The target was a bacterial Peptidase M15A C-terminal domain-containing protein.

Target sequence: MPKRRITEHFTMDELVFSQTALRLGIDNTPTAETQRNLVLLARFLEDVRALLGDSPLVISSGYRSPALNQRIGGSLNSAHMSGLAADFTVPAAGTVLQVCRVIERSGLGFEQLIHEFGGWVHLAIPPAGRAASRRVNSIFAGTGYMAGIRPKPTPIE

Starting nanobody (numbered sequentially, not by an antibody scheme): QVQLQESGGGLVQPGGSLRLSCAASGFTVDDYHMGWFRQAPGKEREFVAASLAGVPLKNYADSVKGRFTISTDNAKNTVYLQMNSLNSGDTAVYYCAAVKYPRGPLTRLEQYDYWGQGTQVTVSS

The predicted pose of the binder on its target:
């Protein structure tokens, strides 16, 4: 069966897929409202992809059901639960730090951009009809959220 | 006050090479996305190459991929376009362009805020 495409380069399956949900038997099916949000997210990710020279985004997490989000220790207010956020890398474009900085220094209308743990970009969009806040943070093991895009701290020995 | 100044154009035989330079003032090239475009007589200005600020990624038009290389020299605040294996289809005025906060693909003219005056490259048969 062909995968369900929602934009030129993104499928619903890739935005909903969770290896953790599959391994643990957690239902990760989005509601109709969340599926509408995932279409908006996919359109925004097309803009991110284009900004980065049409470099493929490697999505590691998109939609998270409440059960999945709880199991992985996600925030109670996570935009992933509304289908408004994705975690990804763009290996063809650069490191996670570099990609975060390009997105921050763009005119794209994101709600939230986070450099997470040195491992991926977290990008959220505003709900339909709301202005983008363009909040920018970093988080690493033991730091909590910090303002701005920051390099991963050197381990303290 | 941003300014871009291209140089290095000229007449070259098919199969030859040229290096174009784009000297920038009023900003640091490391802070801006830099692009090269070209315009042949009677044609629209078309994308050639771009260097994204802050990442190693370079983007090239299919027609020049493998033959042209965009690079930067931050100490000289200059962007280069090395053009190898030139053919008559490469004859054009070449323009340097810059943008800090693009909202879309750097292959599109409307993304760029600043433009140089252009330098002529002529590949004679």
């Amino acid at each position: 069966m062909p995968k369900r495409r929602i934009t030129e380069h993104f499928t619903m399956d890739e935005l909903v897929f969770s290896q953790t949900a599959l391994r643990l038997g957690i239902d990760n099916t989005p509601t109709a409202e969340t599926q509408r949000n995932l279409v908006l997210l996919a359109r925004f990710l097309e803009d991110v992809r284009a900004l980065l020279g049409d470099s493929p985004l490697v999505i590691s997490s998109g939609y998270r059901s409440p059960a999945l989000n709880q199991r992985i220790g996600g925030s109670l207010n996570s935009a992933h639960m509304s289908g408004l956020a994705a975690d990804f890398t763009v290996p063809a474009a650069g490191t996670v730090l570099q990609v975060c900085r390009v997105i921050e220094r763009s005119g794209l209308g994101f709600e939230q951009l986070i450099h997470e743990f040195g491992g991926w970009v977290h990008l959220a969009i505003p709900p339909a009809g709301r202005a983008a806040s363009r909040r920018v943070n970093s988080i690493f093991a033991g730091t909590g959220y910090m303002a701005g895009i920051r390099p991963k701290p050197t381990p303290i020995e | 006050q941003v300014q871009l100044q291209e140089s290095g154009g000229g007449l070259v035989q098919p199969g030859g090479s040229l290096r174009l330079s784009c000297a920038a003032s009023g900003f640091t090239v490391d802070d801006y996305h830099m692009g090269w475009f070209r315009q042949a007589p009677g044609k629209e200005r078309e994308f050639v190459a771009a260097s994204l600020a802050g990442v190693p990624l370079k983007n090239y038009a299919d027609s020049v991929k493998g033959r042209f290389t965009i690079s930067t020299d931050n100490a000289k605040n200059t962007v280069y376009l090395q053009m190898n294996s030139l053919n008559s289809g490469d004859t054009a005025v070449y323009y340097c362009a810059a943008v800090k906060y693009p909202r879309g693909p750097l292959t599109r003219l409307e993304q760029y805020d600043y433009w140089g005056q252009g330098t002529q490259v002529t590949v004679s048969s």

All structures and effects on binding described here were computed, not measured.

The first design changed binder tyrosine 101 to isoleucine, which appeared to boost predicted binding. In CDR3, both side chains rested against target Arg105 and Ser106, and binder Val55 now also reached target Ala93. A compact, branched hydrophobic group may have fitted this target loop better than an aromatic ring. The change was carried forward.

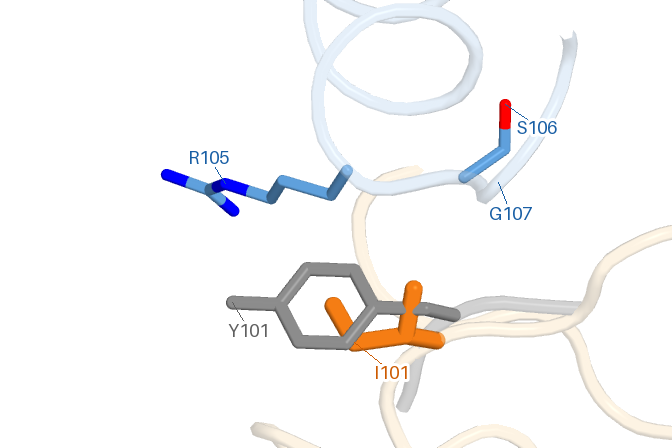
Tyrosine 101 to isoleucine beside target Arg105, Ser106 and Gly107, with the old side chain gray, the new one orange and target residues blue. Throughout, dashed lines are the polar contacts of just the one model drawn; a bond that most other predictions lack is treated as absent in the text.

Given proline 102 to serine in CDR3, the model expected much weaker binding than for the best design so far. The proline had lain against target Leu51 and made a backbone-to-backbone hydrogen bond with target Gly107. With serine, the nanobody could not be placed reliably. Losing a nonpolar contact was a plausible cause, and proline stayed.

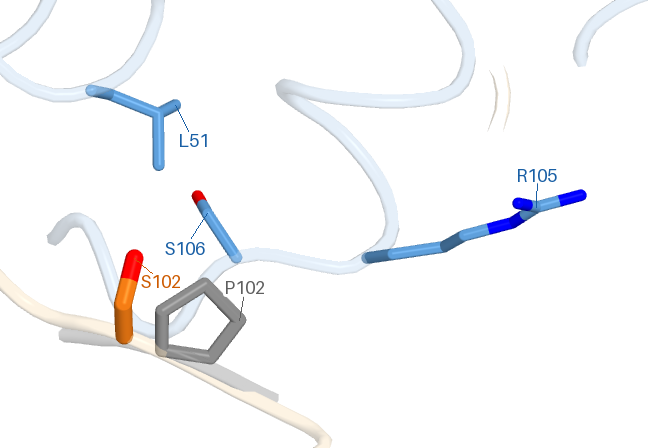
Proline 102 to serine, near target Leu51, Arg105 and Ser106.

For leucine 52 to phenylalanine with asparagine 59 to aspartate, both in CDR2, the prediction was a decrease in binding. Phenylalanine preserved the contact with the target's own Leu52, but aspartate only grazed target Gly53, against which the asparagine had rested. Either the ring or the new negative charge could have been responsible, and neither was kept.

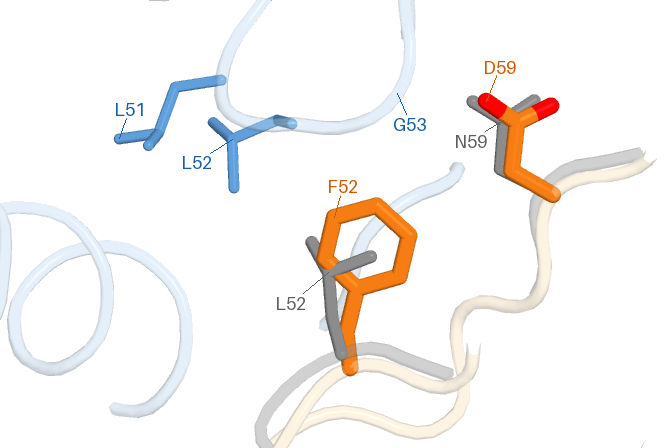
Binder leucine 52 to phenylalanine and asparagine 59 to aspartate, with target Leu51, Leu52 and Gly53.

Changing binder leucine 57 to tyrosine and proline 102 to valine appeared to compromise predicted binding severely. Leu57, in CDR2, had made nonpolar contacts with target Leu52 and Ala93, so this design altered two binding loops at once. No dependable arrangement of the complex emerged to show which mattered more, and both changes were dropped.

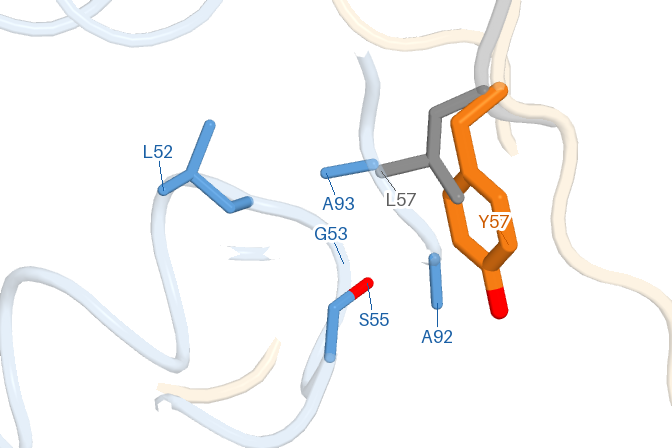
Leucine 57 to tyrosine, among target Leu52, Gly53, Ser55, Ala92 and Ala93.

Given binder leucine 52 to tyrosine, the model expected essentially unaltered binding. Tyrosine still leaned on target Leu52 and added a hydrogen bond to the backbone of target Gly53, while binder Val55 lost contact with target Ala93. The gain and loss may have offset each other, and leucine was retained.

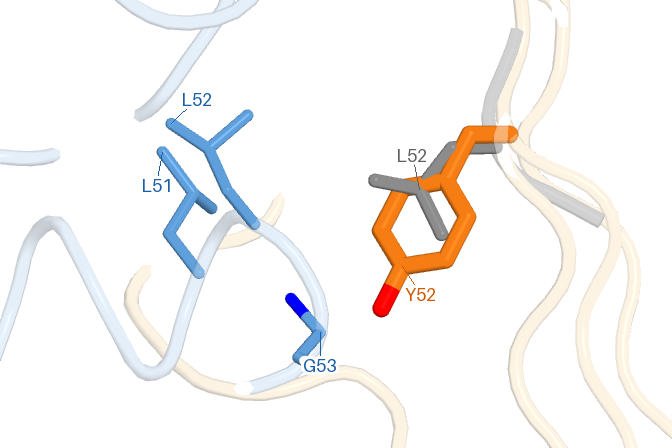
Binder leucine 52 to tyrosine, beside target Leu51, Leu52 and Gly53.

The predicted effect of proline 105 to isoleucine in CDR3 was a large decrease in binding. Proline had sat against Ala50 in a target helix, whereas isoleucine left the binding mode uncertain. A bulky, branched side chain may have been hard to accommodate there, and the change was discarded.

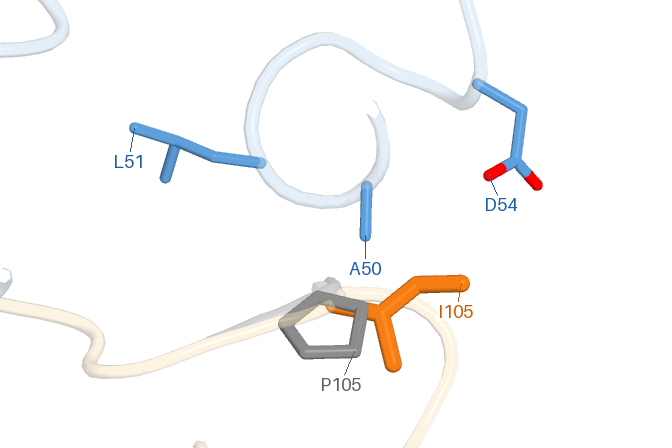
Binder proline 105 to isoleucine, near target Ala50, Leu51 and Asp54.

In the calculations, proline 102 to threonine with glycine 104 to valine, both in CDR3, appeared to weaken binding greatly. Gly104 had only brushed target Leu51, on which Pro102 rested, and the new design yielded no trustworthy complex. Two side chains that branch close to the backbone may have distorted the loop, though their effects could not be separated. Neither was kept.

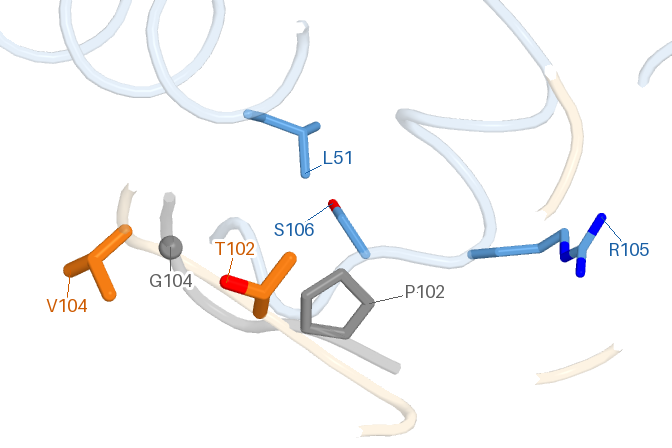
Proline 102 to threonine and glycine 104 to valine, near target Leu51, Arg105 and Ser106.

Given binder leucine 57 to asparagine, the model expected greatly diminished binding. It could no longer settle on a placement for the nanobody. Asparagine is about the size of leucine but polar, and was probably a poor partner for target Leu52 and Ala93, which the leucine had covered. The best design so far stood.

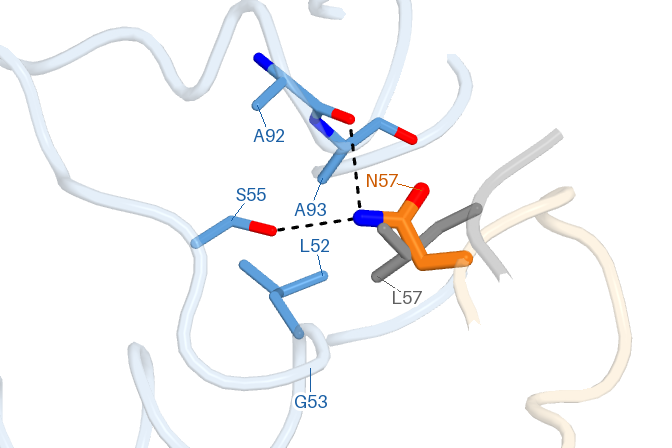
Leucine 57 to asparagine, with target Leu52, Gly53, Ser55, Ala92 and Ala93.

For binder isoleucine 101 to asparagine, the prediction was a steep decrease in binding. Asparagine still touched target Arg105 and formed a hydrogen bond to its backbone, but lost the contact with target Ser106. An amide must give up bonds to water when it enters an interface, so the new bond may have been poor compensation for nonpolar packing. Isoleucine stayed.

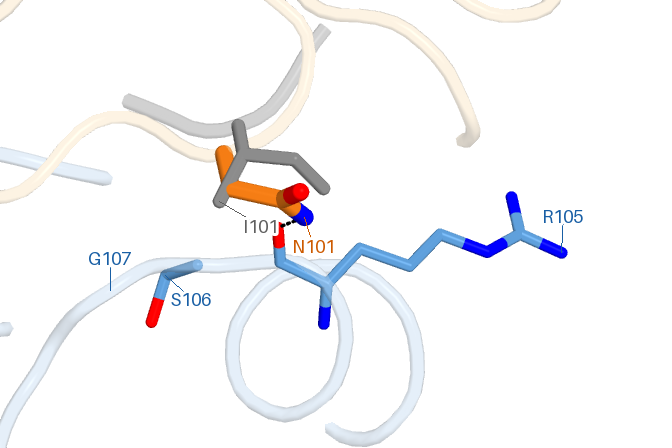
Isoleucine 101 to asparagine, beside target Arg105, Ser106 and Gly107.

Changing binder asparagine 59 to aspartate and arginine 103 to lysine appeared to compromise modelled binding badly. This time aspartate stayed against target Gly53. Arg103 had lain along target Gly107, but lysine only skimmed it and neighboring Leu108, and binder Val55 parted from target Ala93. Looser packing or the added negative charge could have contributed, and both changes were dropped.

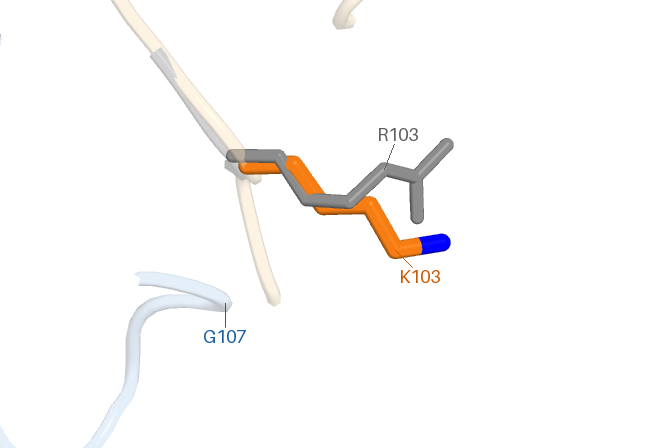
Arginine 103 to lysine, next to target Gly107.

Given binder isoleucine 101 to leucine, the model expected weaker binding. Leucine met the same target residues, Arg105 and Ser106, but binder Val55 again lost target Ala93. These side chains are isomers that differ in where they branch, so shape seemed to matter here as well as hydrophobicity. Isoleucine was retained.

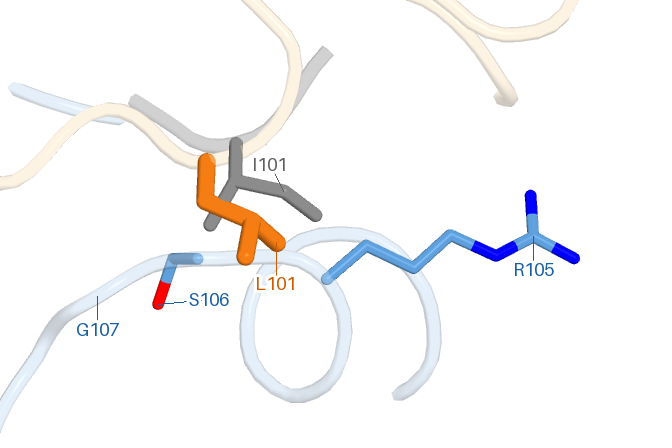
Isoleucine 101 to leucine, beside target Arg105, Ser106 and Gly107.

The predicted effect of lysine 100 to tryptophan in CDR3 was an increase in binding. Lysine had scarcely reached target Arg105, whereas tryptophan lay against it and bonded to it through the binder backbone. Binder Asp31, in CDR1, also gained a backbone hydrogen bond to that arginine. A broad aromatic ring probably suited the positively charged arginine better than another positive charge did. This became the best design so far.

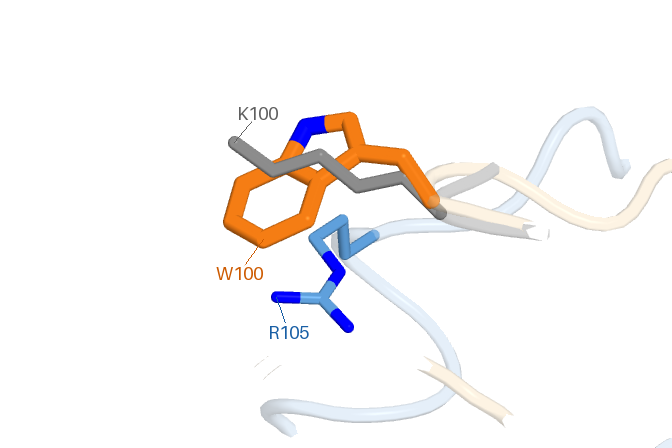
Lysine 100 to tryptophan, next to target Arg105.

Changing binder asparagine 59 to threonine and proline 102 to leucine appeared to reduce predicted binding. Threonine loosened the contact with target Gly53. Leucine kept proline's interactions, adding contact with target Ser106 and a backbone-to-backbone bond with target Arg105. That arginine also gained a hydrogen bond from binder His33 but lost its packing with binder Ile101. The losses may have outweighed the gains, and neither change was kept.

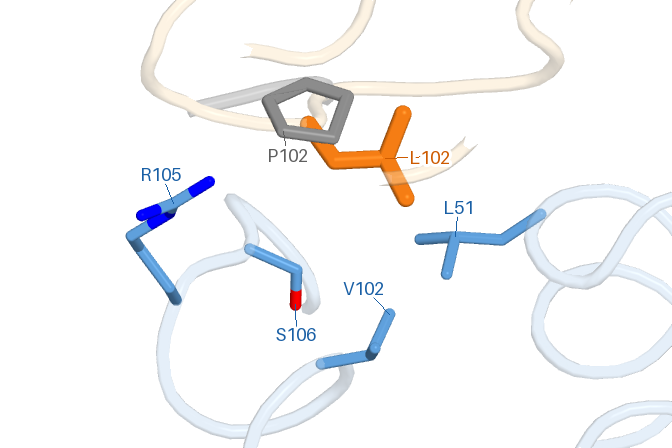
Proline 102 to leucine, among target Leu51, Val102, Arg105 and Ser106.

Given binder tryptophan 100 to histidine, the model expected diminished binding. Histidine made only glancing contact with target Arg105 and lost the backbone hydrogen bond, although binder Asp31 gained a salt bridge to that arginine. The smaller ring probably covered too little of it, and tryptophan stayed.

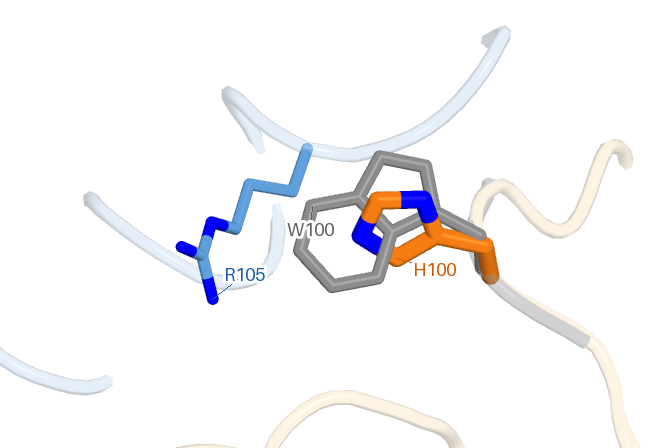
Tryptophan 100 to histidine, next to target Arg105.

For binder aspartate 31 to tryptophan with arginine 103 to tyrosine, the computed result was a large decrease in binding. Position 31 kept its backbone hydrogen bond to target Arg105, and tyrosine pressed on target Gly107, which Arg103 by now only grazed. These contacts did not explain the decline. Both changes were discarded.

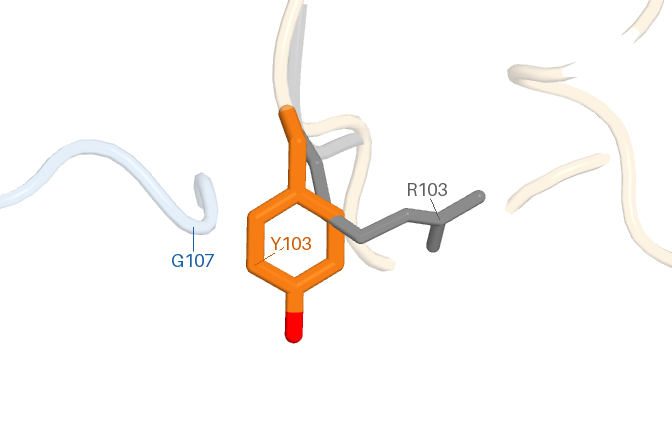
Arginine 103 to tyrosine, next to target Gly107.

Changing binder leucine 57 to arginine and proline 105 to glycine appeared to boost predicted binding. Arginine gave up target Leu52 but kept target Ala93, lay against target Gly53, and hydrogen-bonded to that glycine's backbone and to target Ser55. Binder Pro56 gained contact with target Ala93, and binder Asn59 bonded to target Asp54. The new glycine only brushed target Ala50 and Leu51. Arginine's long hydrocarbon stem and polar tip may have suited this mixed surface, though neither change was tested alone. Both were carried forward.

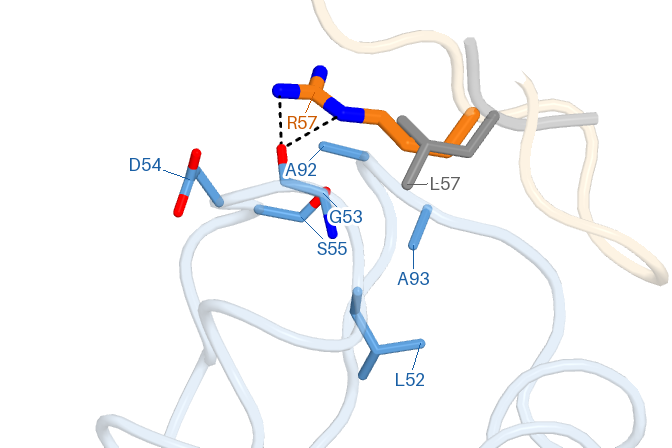
Leucine 57 to arginine, among target Leu52, Gly53, Asp54, Ser55, Ala92 and Ala93.

Given binder glycine 105 to threonine, the model expected weaker binding. Threonine restored close contact with target Ala50, so the contacts did not account for the result. As with isoleucine here, branching near the backbone may have strained the loop. Glycine stayed.

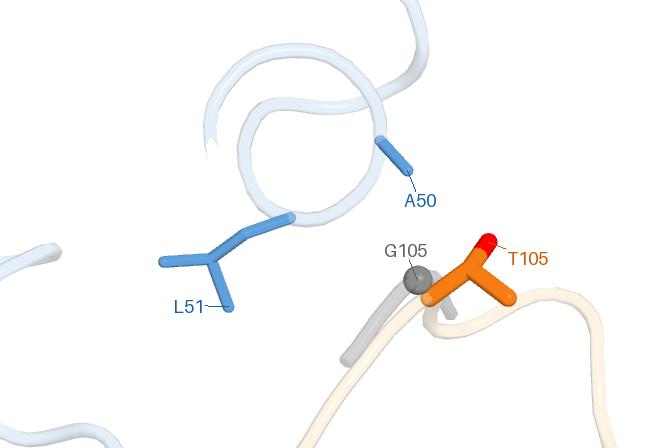
Binder glycine 105 to threonine, near target Ala50 and Leu51.

The best design overall combined leucine 57 to arginine, lysine 100 to tryptophan, tyrosine 101 to isoleucine and proline 105 to glycine. Its interface was modelled with confidence, and its predicted binding was far better than that of the starting nanobody.

Final sequence: QVQLQESGGGLVQPGGSLRLSCAASGFTVDDYHMGWFRQAPGKEREFVAASLAGVPRKNYADSVKGRFTISTDNAKNTVYLQMNSLNSGDTAVYYCAAVWIPRGGLTRLEQYDYWGQGTQVTVSS

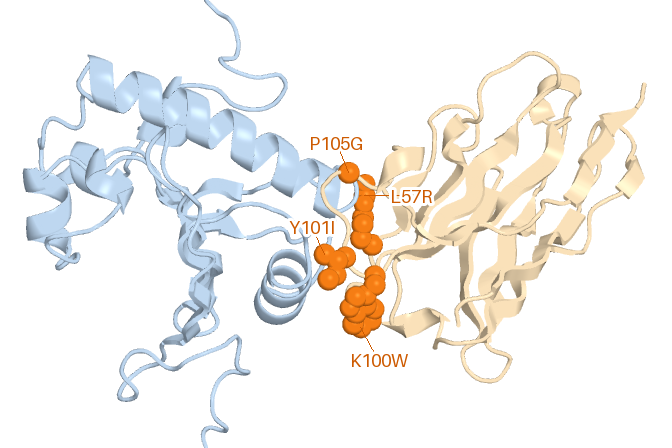
The whole final complex, with the target pale blue, the binder pale orange and the side chains that differ from the start as orange spheres.

The predictions favored a binder that held the target loop from Arg105 to Gly107. This involved a large aromatic ring at binder position 100, isoleucine at 101, proline at 102 against target Leu51, and a backbone hydrogen bond from Asp31. In CDR2, they favored nonpolar cover from Val55 and Pro56 around target Ala93, leucine or tyrosine at 52 against target Leu52, and hydrogen bonds from Arg57 and Asn59 to the target loop from Gly53 to Ser55. Arg57 was tested only alongside glycine at binder position 105.

The predictions disfavored short polar side chains at binder positions 57, 101 and 102, a smaller ring at 100, and isoleucine or threonine at 105. Designs replacing binder Asp31, Asn59, Arg103 or Gly104 also fared worse, though always with a second change present. An extra hydrogen bond or contact did not by itself ensure better predicted binding.